# Reading a nanobody interface with ketohydroxyglutarate aldolase

The target is ketohydroxyglutarate aldolase from Tsukamurella, possibly a single domain of it: MTPVTVTLSCAHDALDSTVEAVRATGLRVDQVLRNLGVVTGEVDPTKIAALREVDGVGAVEPAQGFTTPSPDDTVQ

The starting nanobody, numbered sequentially rather than by an antibody scheme: QVQLVESGGGLVQPGGSLRLSCAASGFSISTYTMAWFRQAPGKEREGVSWLMTKVDFTTYVDSVKDRFTISRHNANNTVYLQMNMLKPEDTAIYYCAAVSQDPKYVDEPDMEYWGQGTQVTVSS

Predicted structure:
């Protein structure tokens, strides 16, 4: 399994159902920040593409277990 | 037995910088999500920044993005908030907060431990 950060693009009232859909796709959910629509967890690398296709998912970014910000984080 | 103690607040002019510290005792910050919240006069307390779970993912509310940086120093058991390019609207009491990892929501109502707060005033 590899650590990932999932950024949600869904409306606030669809957040819980989107988290469940992401979990059903194979994400082992660690933490959820509802305010900003961020989900952290672990997933089989072969399922990252499937996570990106879930309705309400804006981005899936693999993390390498290192200090912040991630080298691939375009927001910083 | 758990304690979070904020320090480093003060009065600063617009455009200035401050570094807040949050010293933790009674638990290891390396196994907790650490966060900063703030409450401006007459407003609800709002989240500012999160440093999430055992791999350091940082995220920020849009209003402080690119100006504030959350970090931690595990040997000191201390979390920091570096605040640059401060604006009058950043004036608030700043709170350090913590919640354990796995599996957990990490929004304001979910925080297990809170500091007492430190005042930051940005005024000309």
């Amino acid at each position: 399994m590899t650590p990932v950060t999932v950024t949600l693009s869904c409306a606030h009232d669809a957040l819980d159902s989107t988290v469940e859909a992401v979990r059903a796709t194979g994400l082992r959910v660690d933490q959820v920040l509802r305010n900003l629509g961020v989900v952290t967890g672990e997933v089989d690398p072969t399922k990252i593409a499937a996570l990106r296709e879930v309705d309400g998912v804006g981005a899936v970014e693999p993390a390498q277990g290192f200090t912040t910000p991630s080298p691939d984080d375009t927001v910083q | 037995q758990v304690q979070l103690v904020e320090s480093g607040g003060g009065l600063v002019q617009p455009g200035g910088s401050l570094r807040l510290s949050c010293a933790a005792s009674g638990f290891s910050i390396s196994t907790y999500t650490m966060a900063w919240f703030r409450q401006a006069p007459g407003k609800e307390r709002e989240g500012v920044s999160w440093l999430m779970t055992k791999v350091d993912f940082t995220t920020y509310v849009d209003s402080v993005k690119d100006r504030f940086t959350i970090s931690r120093h595990n040997a000191n058991n201390t979390v920091y908030l570096q605040m640059n390019m401060l604006k009058p609207e950043d004036t608030a009491i700043y709170y350090c907060a913590a919640v354990s990892q796995d599996p957990k929501y990490v929004d304001e109502p979910d925080m297990e431990y809170w500091g007492q707060g430190t005042q930051v005033t940005v005024s000309s």

All structures and binding effects here are computed predictions, not measurements.

## CDR2 and CDR3 along the target's strands

What happens when F57L+Y105R replaces two of the binder's aromatic residues?

Prediction: The mutant ranks far worse than the starting design, our baseline. F57 in CDR2 normally rests on target T5, and Y105 in CDR3 on target V32 and R34. The mutant cannot be placed reliably, and this pair alone cannot apportion the blame.

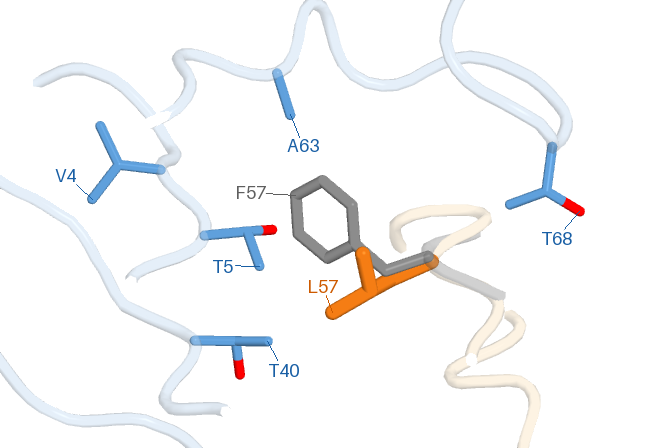
F57L overlaid on the baseline's pose, with the old side chain gray, the new one orange, and target residues including T5, T40 and A63 blue. Dashes in these pictures mark polar contacts in a single prediction; the description keeps to bonds found in a majority of the models.

What about F57S alone?

Prediction: It underperforms badly in silico. Serine is small and polar, and no dependable pose remains, suggesting that the ring's cover over target T5 matters.

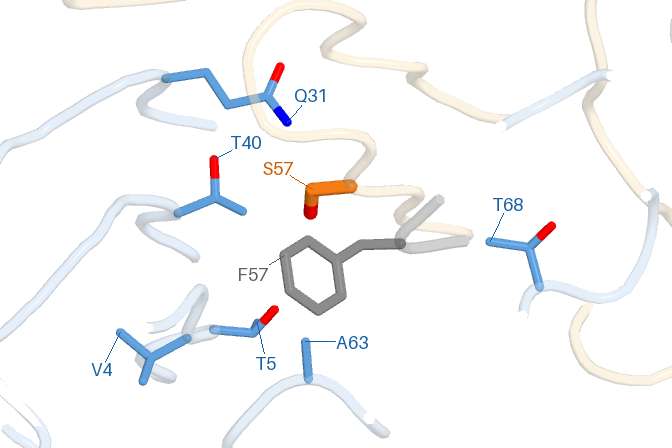
F57S beside target T5, T40 and A63.

How does CDR3 respond to V106P?

Prediction: The mutation is predicted to impair binding severely. Binder V106 lies against target Q31 and L33 and shares a backbone hydrogen bond with target V32. The mutant's pose is uncertain, but proline lacks an amide hydrogen and probably disrupts that pairing.

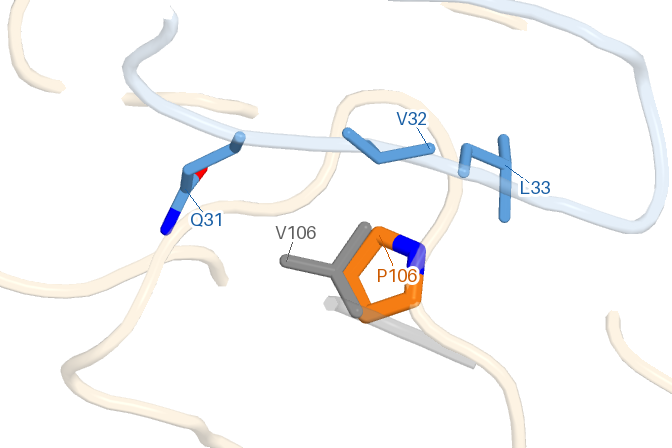
V106P overlaid on the baseline's pose, with target Q31, V32 and L33.

What does T58Y+S100K do across CDR2 and CDR3?

Prediction: This is a poorer predicted binder. Binder T58 has no steady partner, and Y58 only grazes target T67. Binder K100 loses the backbone hydrogen bond that S100 makes to target Q31. The pose also shifts, bringing binder K54 against target D30, so neither mutation can be singled out.

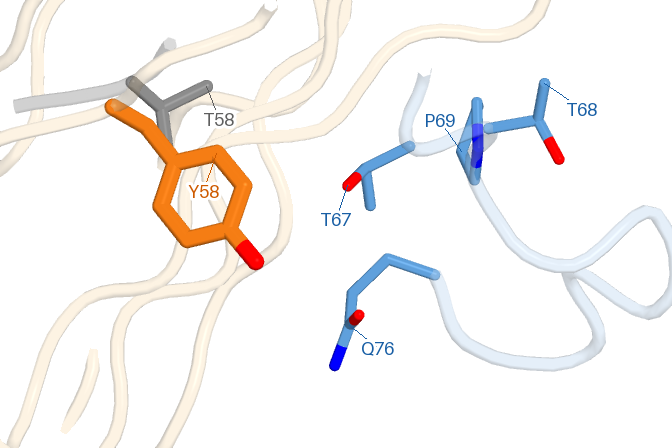
T58Y near target T67, T68 and P69.

## CDR3 beside target V32

What if K104L exchanges a charged side chain for a hydrophobic one?

Prediction: The mutant ranks better and becomes the baseline. Binder K104 pairs its backbone with target D30 and V32. Leucine keeps only the V32 pairing but also packs against that residue, while binder P103 gains a backbone hydrogen bond to target Q31. Either addition could contribute.

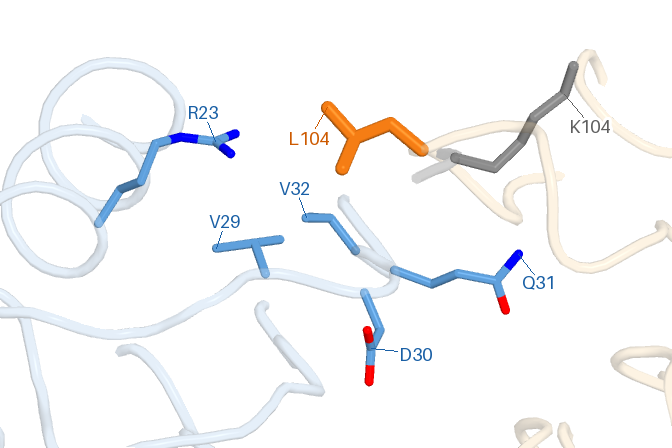
K104L with target D30, Q31 and V32.

How does the polar L104Q compare?

Prediction: It ranks far below the new baseline. Glutamine retains the backbone pairing with target V32 and hydrogen-bonds to the backbone of target V29. That apparently cannot replace the lost packing on V32 and the lost bond from binder P103 to target Q31.

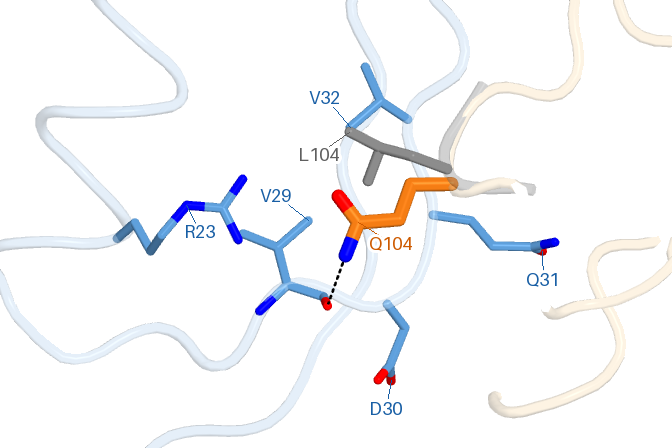
L104Q with target V29, Q31 and V32.

And L104P, which constrains the backbone?

Prediction: The result is a much poorer predicted binder, with no trustworthy pose. Proline is nonpolar too, but it probably cannot preserve leucine's backbone pairing with target V32.

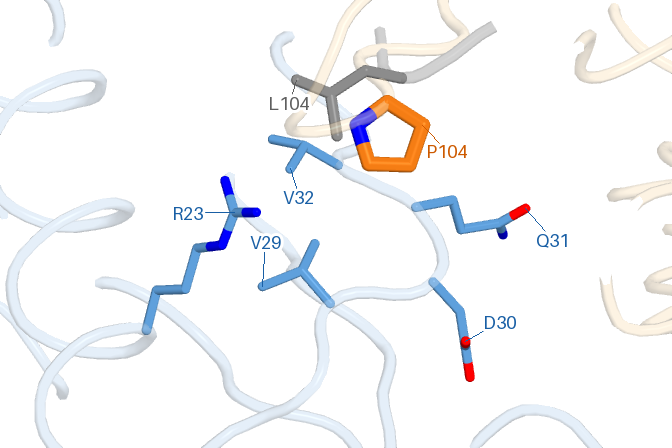
L104P alongside target D30, Q31 and V32.

## The loops around target Q31 and R34

What follows from trimming CDR1 and CDR2 with T33S+D56G?

Prediction: The pair underperforms in silico. Binder S33 keeps threonine's hydrogen bond to target Q31, while G56 brushes target V75 where aspartate has no stable contact. These contacts do not explain the decline.

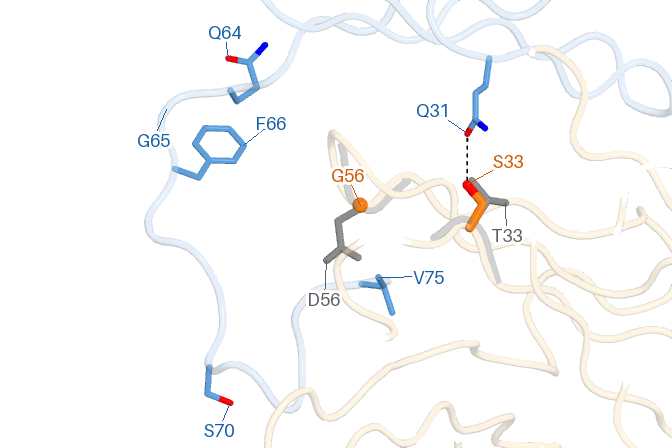
T33S+D56G with target Q31, F66 and V75 among the residues drawn.

What does Y105R do on its own?

Prediction: It is predicted to impair binding greatly. In this baseline, binder Y105 packs against target V32 and R34 and hydrogen-bonds to target D16 and R34. The mutant has no convincing placement; arginine removes the ring and may repel R34.

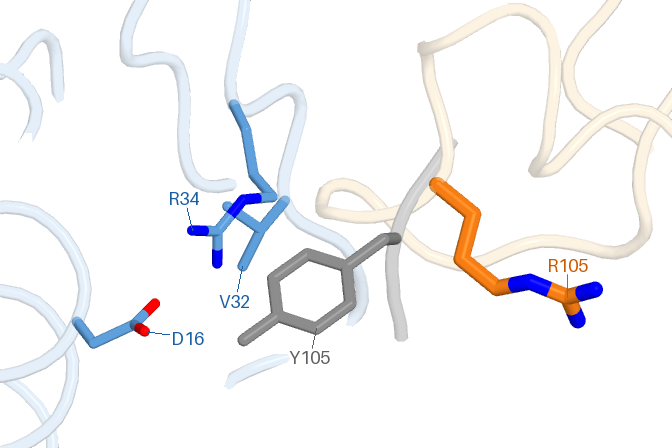
Y105R overlaid on the baseline's pose, with target D16, V32 and R34.

What about D107N, which keeps the shape but removes the charge?

Prediction: The mutant ranks far worse. Binder D107 in CDR3 touches target L33 and R34 and hydrogen-bonds to the backbone of target R34 and N35. Asparagine leaves the pose unresolved. A carboxylate plausibly suits the backbone amides of this helical segment better than a neutral group does.

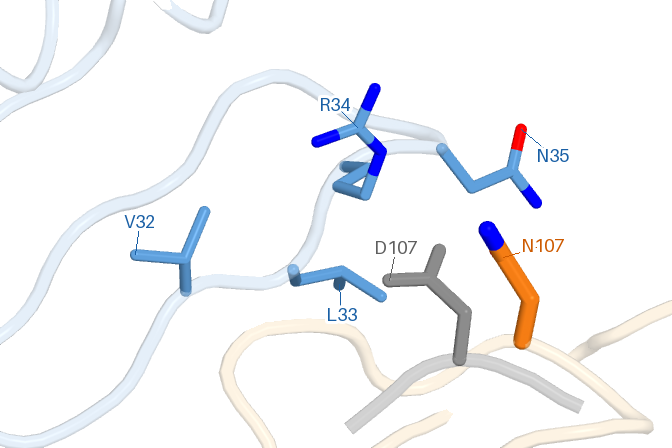
D107N overlaid on the baseline's pose, with target L33, R34 and N35.

## The surface around target V32 and L33

Does ring size matter in CDR2's W50Y?

Prediction: The ranking is essentially unchanged, and the baseline keeps tryptophan. Both rings lie on target L33 and L36. Binder T59 gains contact with target V38 as binder M52 loses contact with target Q31, perhaps an even trade.

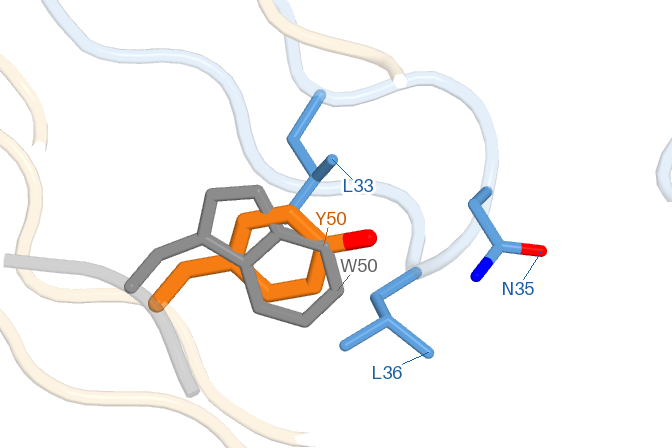
W50Y next to target L33, N35 and L36.

What if L104I moves a side-chain branch closer to the backbone?

Prediction: Isoleucine makes a poorer predicted binder. It keeps the pairing with target V32 and packs against both Q31 and V32, but binder S100 and P103 lose their backbone hydrogen bonds to Q31. Branching may distort the loop, so hydrophobicity alone seems insufficient.

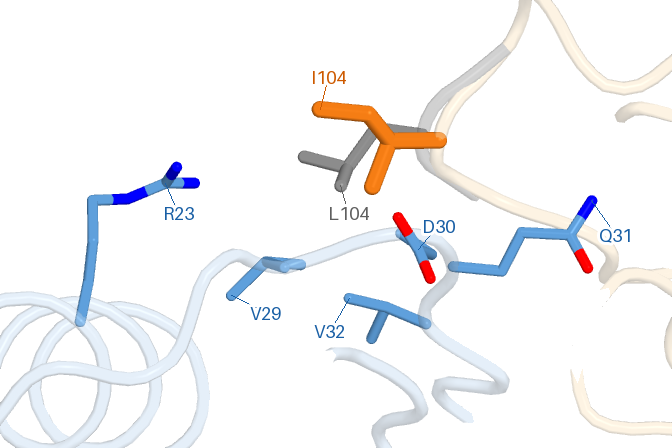
L104I beside target D30, Q31 and V32.

How does M52H fare in CDR2?

Prediction: It underperforms heavily in silico. Binder M52 nestles against target Q31, L33 and T40, whereas the mutant finds no reliable arrangement. Histidine may be too polar for this patch.

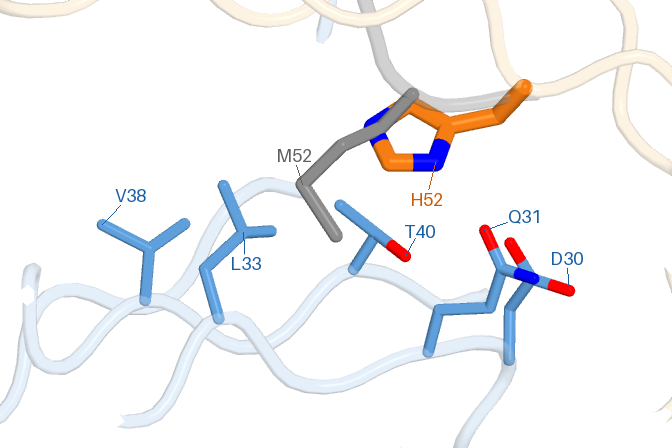
M52H with target Q31, L33 and T40.

And M52F, with a different ring?

Prediction: This mutation is predicted to improve binding, and it joins K104L in the baseline. Phenylalanine keeps contact with target L33 and T40 and trades target Q31 for V38. Set against histidine, it suggests that nonpolar bulk matters more than simply having a ring.

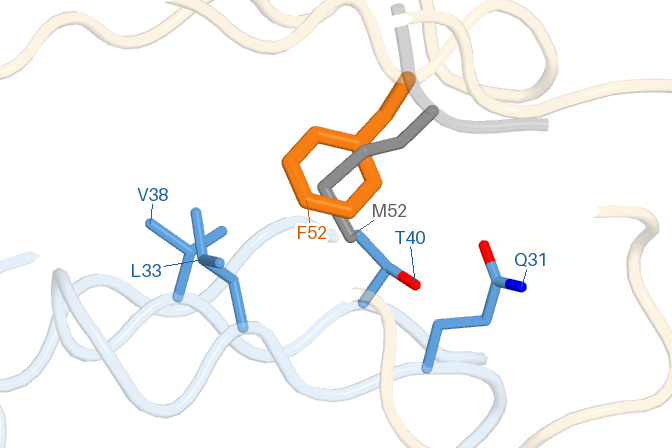
M52F with target L33, V38 and T40.

## The target's helical segment and the edge near T40

How does D107N behave with binder F52 in place?

Prediction: Again it ranks far worse. Aspartate still bonds to the backbone of target R34 and N35 in this baseline, and asparagine gives no credible pose. The change in CDR2 apparently does not compensate.

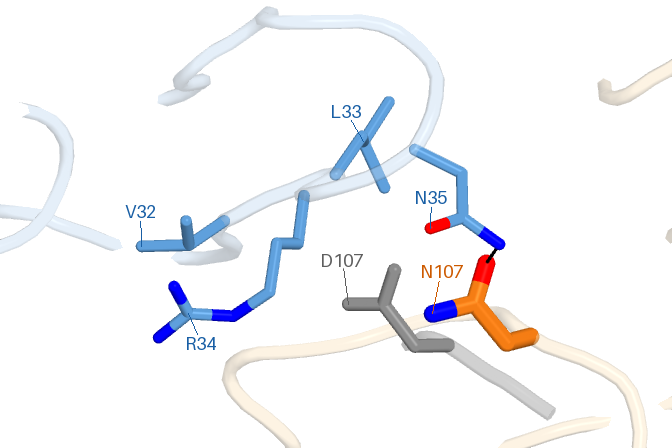
D107N near target L33, R34 and N35.

What comes of V55I+P103S, in CDR2 and CDR3?

Prediction: The mutant outperforms the baseline in silico, and both mutations carry forward. Binder I55 keeps valine's contacts with target T40 and A63 and also reaches target P3. Binder S103 preserves proline's backbone hydrogen bond to target Q31, and binder Q101 adds another. Meanwhile, binder F52 exchanges target V38 for Q31, and binder L104 stops packing against target V32. Longer reach or a more adaptable loop could help, but neither mutation is tested alone.

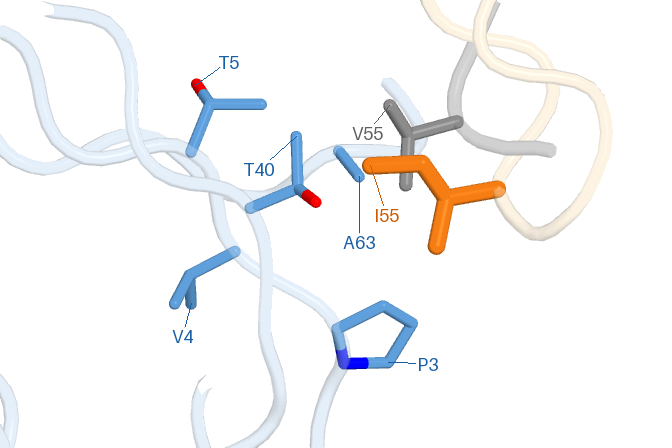
V55I with target P3, T40 and A63.

What is the effect of Y105G+D107R in CDR3?

Prediction: The pair makes a far poorer predicted binder and is not kept. No pose is dependable. Glycine removes the ring that covers target V32 and R34, while arginine replaces the carboxylate bonded to the backbone of target R34 and N35. Both losses plausibly contribute.

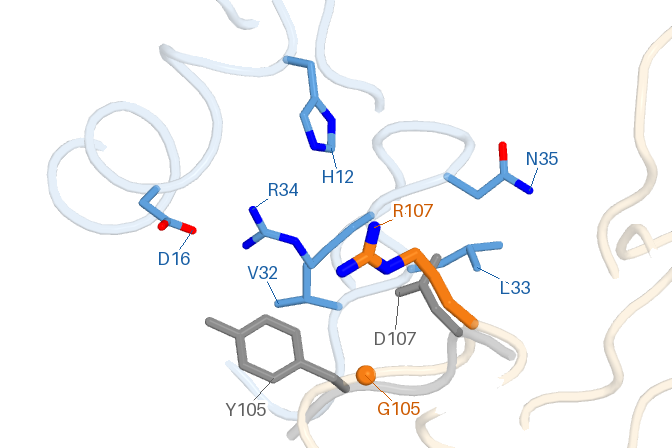
Y105G+D107R overlaid on the baseline's pose, with target V32, R34 and N35.

## The whole interface

The best design carries M52F+V55I+P103S+K104L and ranks far better than the start, with a confidently predicted interface: QVQLVESGGGLVQPGGSLRLSCAASGFSISTYTMAWFRQAPGKEREGVSWLFTKIDFTTYVDSVKDRFTISRHNANNTVYLQMNMLKPEDTAIYYCAAVSQDSLYVDEPDMEYWGQGTQVTVSS

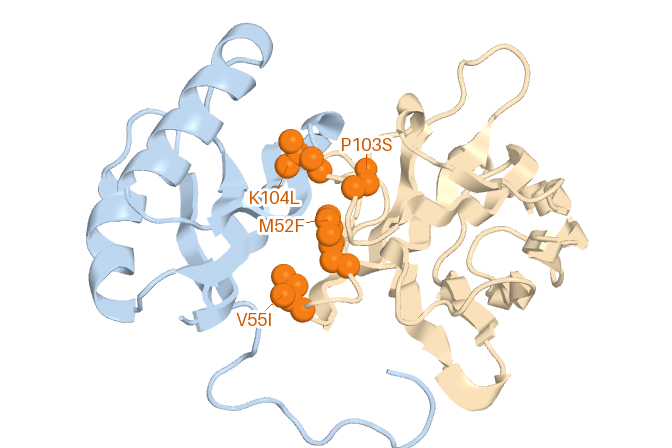
The final complex, with the target pale blue, the binder pale orange, and side chains that differ from the start as orange spheres.

What does this target want from a binder? The predictions favor a CDR3 whose backbone follows the target's strand: binder positions 104 and 106 pair with target V32, while binder 100, 101 and 103 bond to target Q31, as does T33 in CDR1. Leucine is the preferred residue tried at 104, perhaps for the loop shape it supports, since its packing on V32 does not persist. Nearby, they favor the binder's V106, aromatic Y105 and negatively charged D107, the last bonded to the backbone of target R34 and N35.

In CDR2, the predictions favor nonpolar cover: tryptophan or tyrosine at 50 over target L33 and L36, phenylalanine at 52 over target L33 and T40, and phenylalanine at 57 over target T5 and V38. Binder I55 is supported only together with S103.

On the binder, they argue against proline at 104 or 106, glutamine or isoleucine at 104, histidine at 52, serine at 57, arginine at 105, and giving up the carboxylate at 107.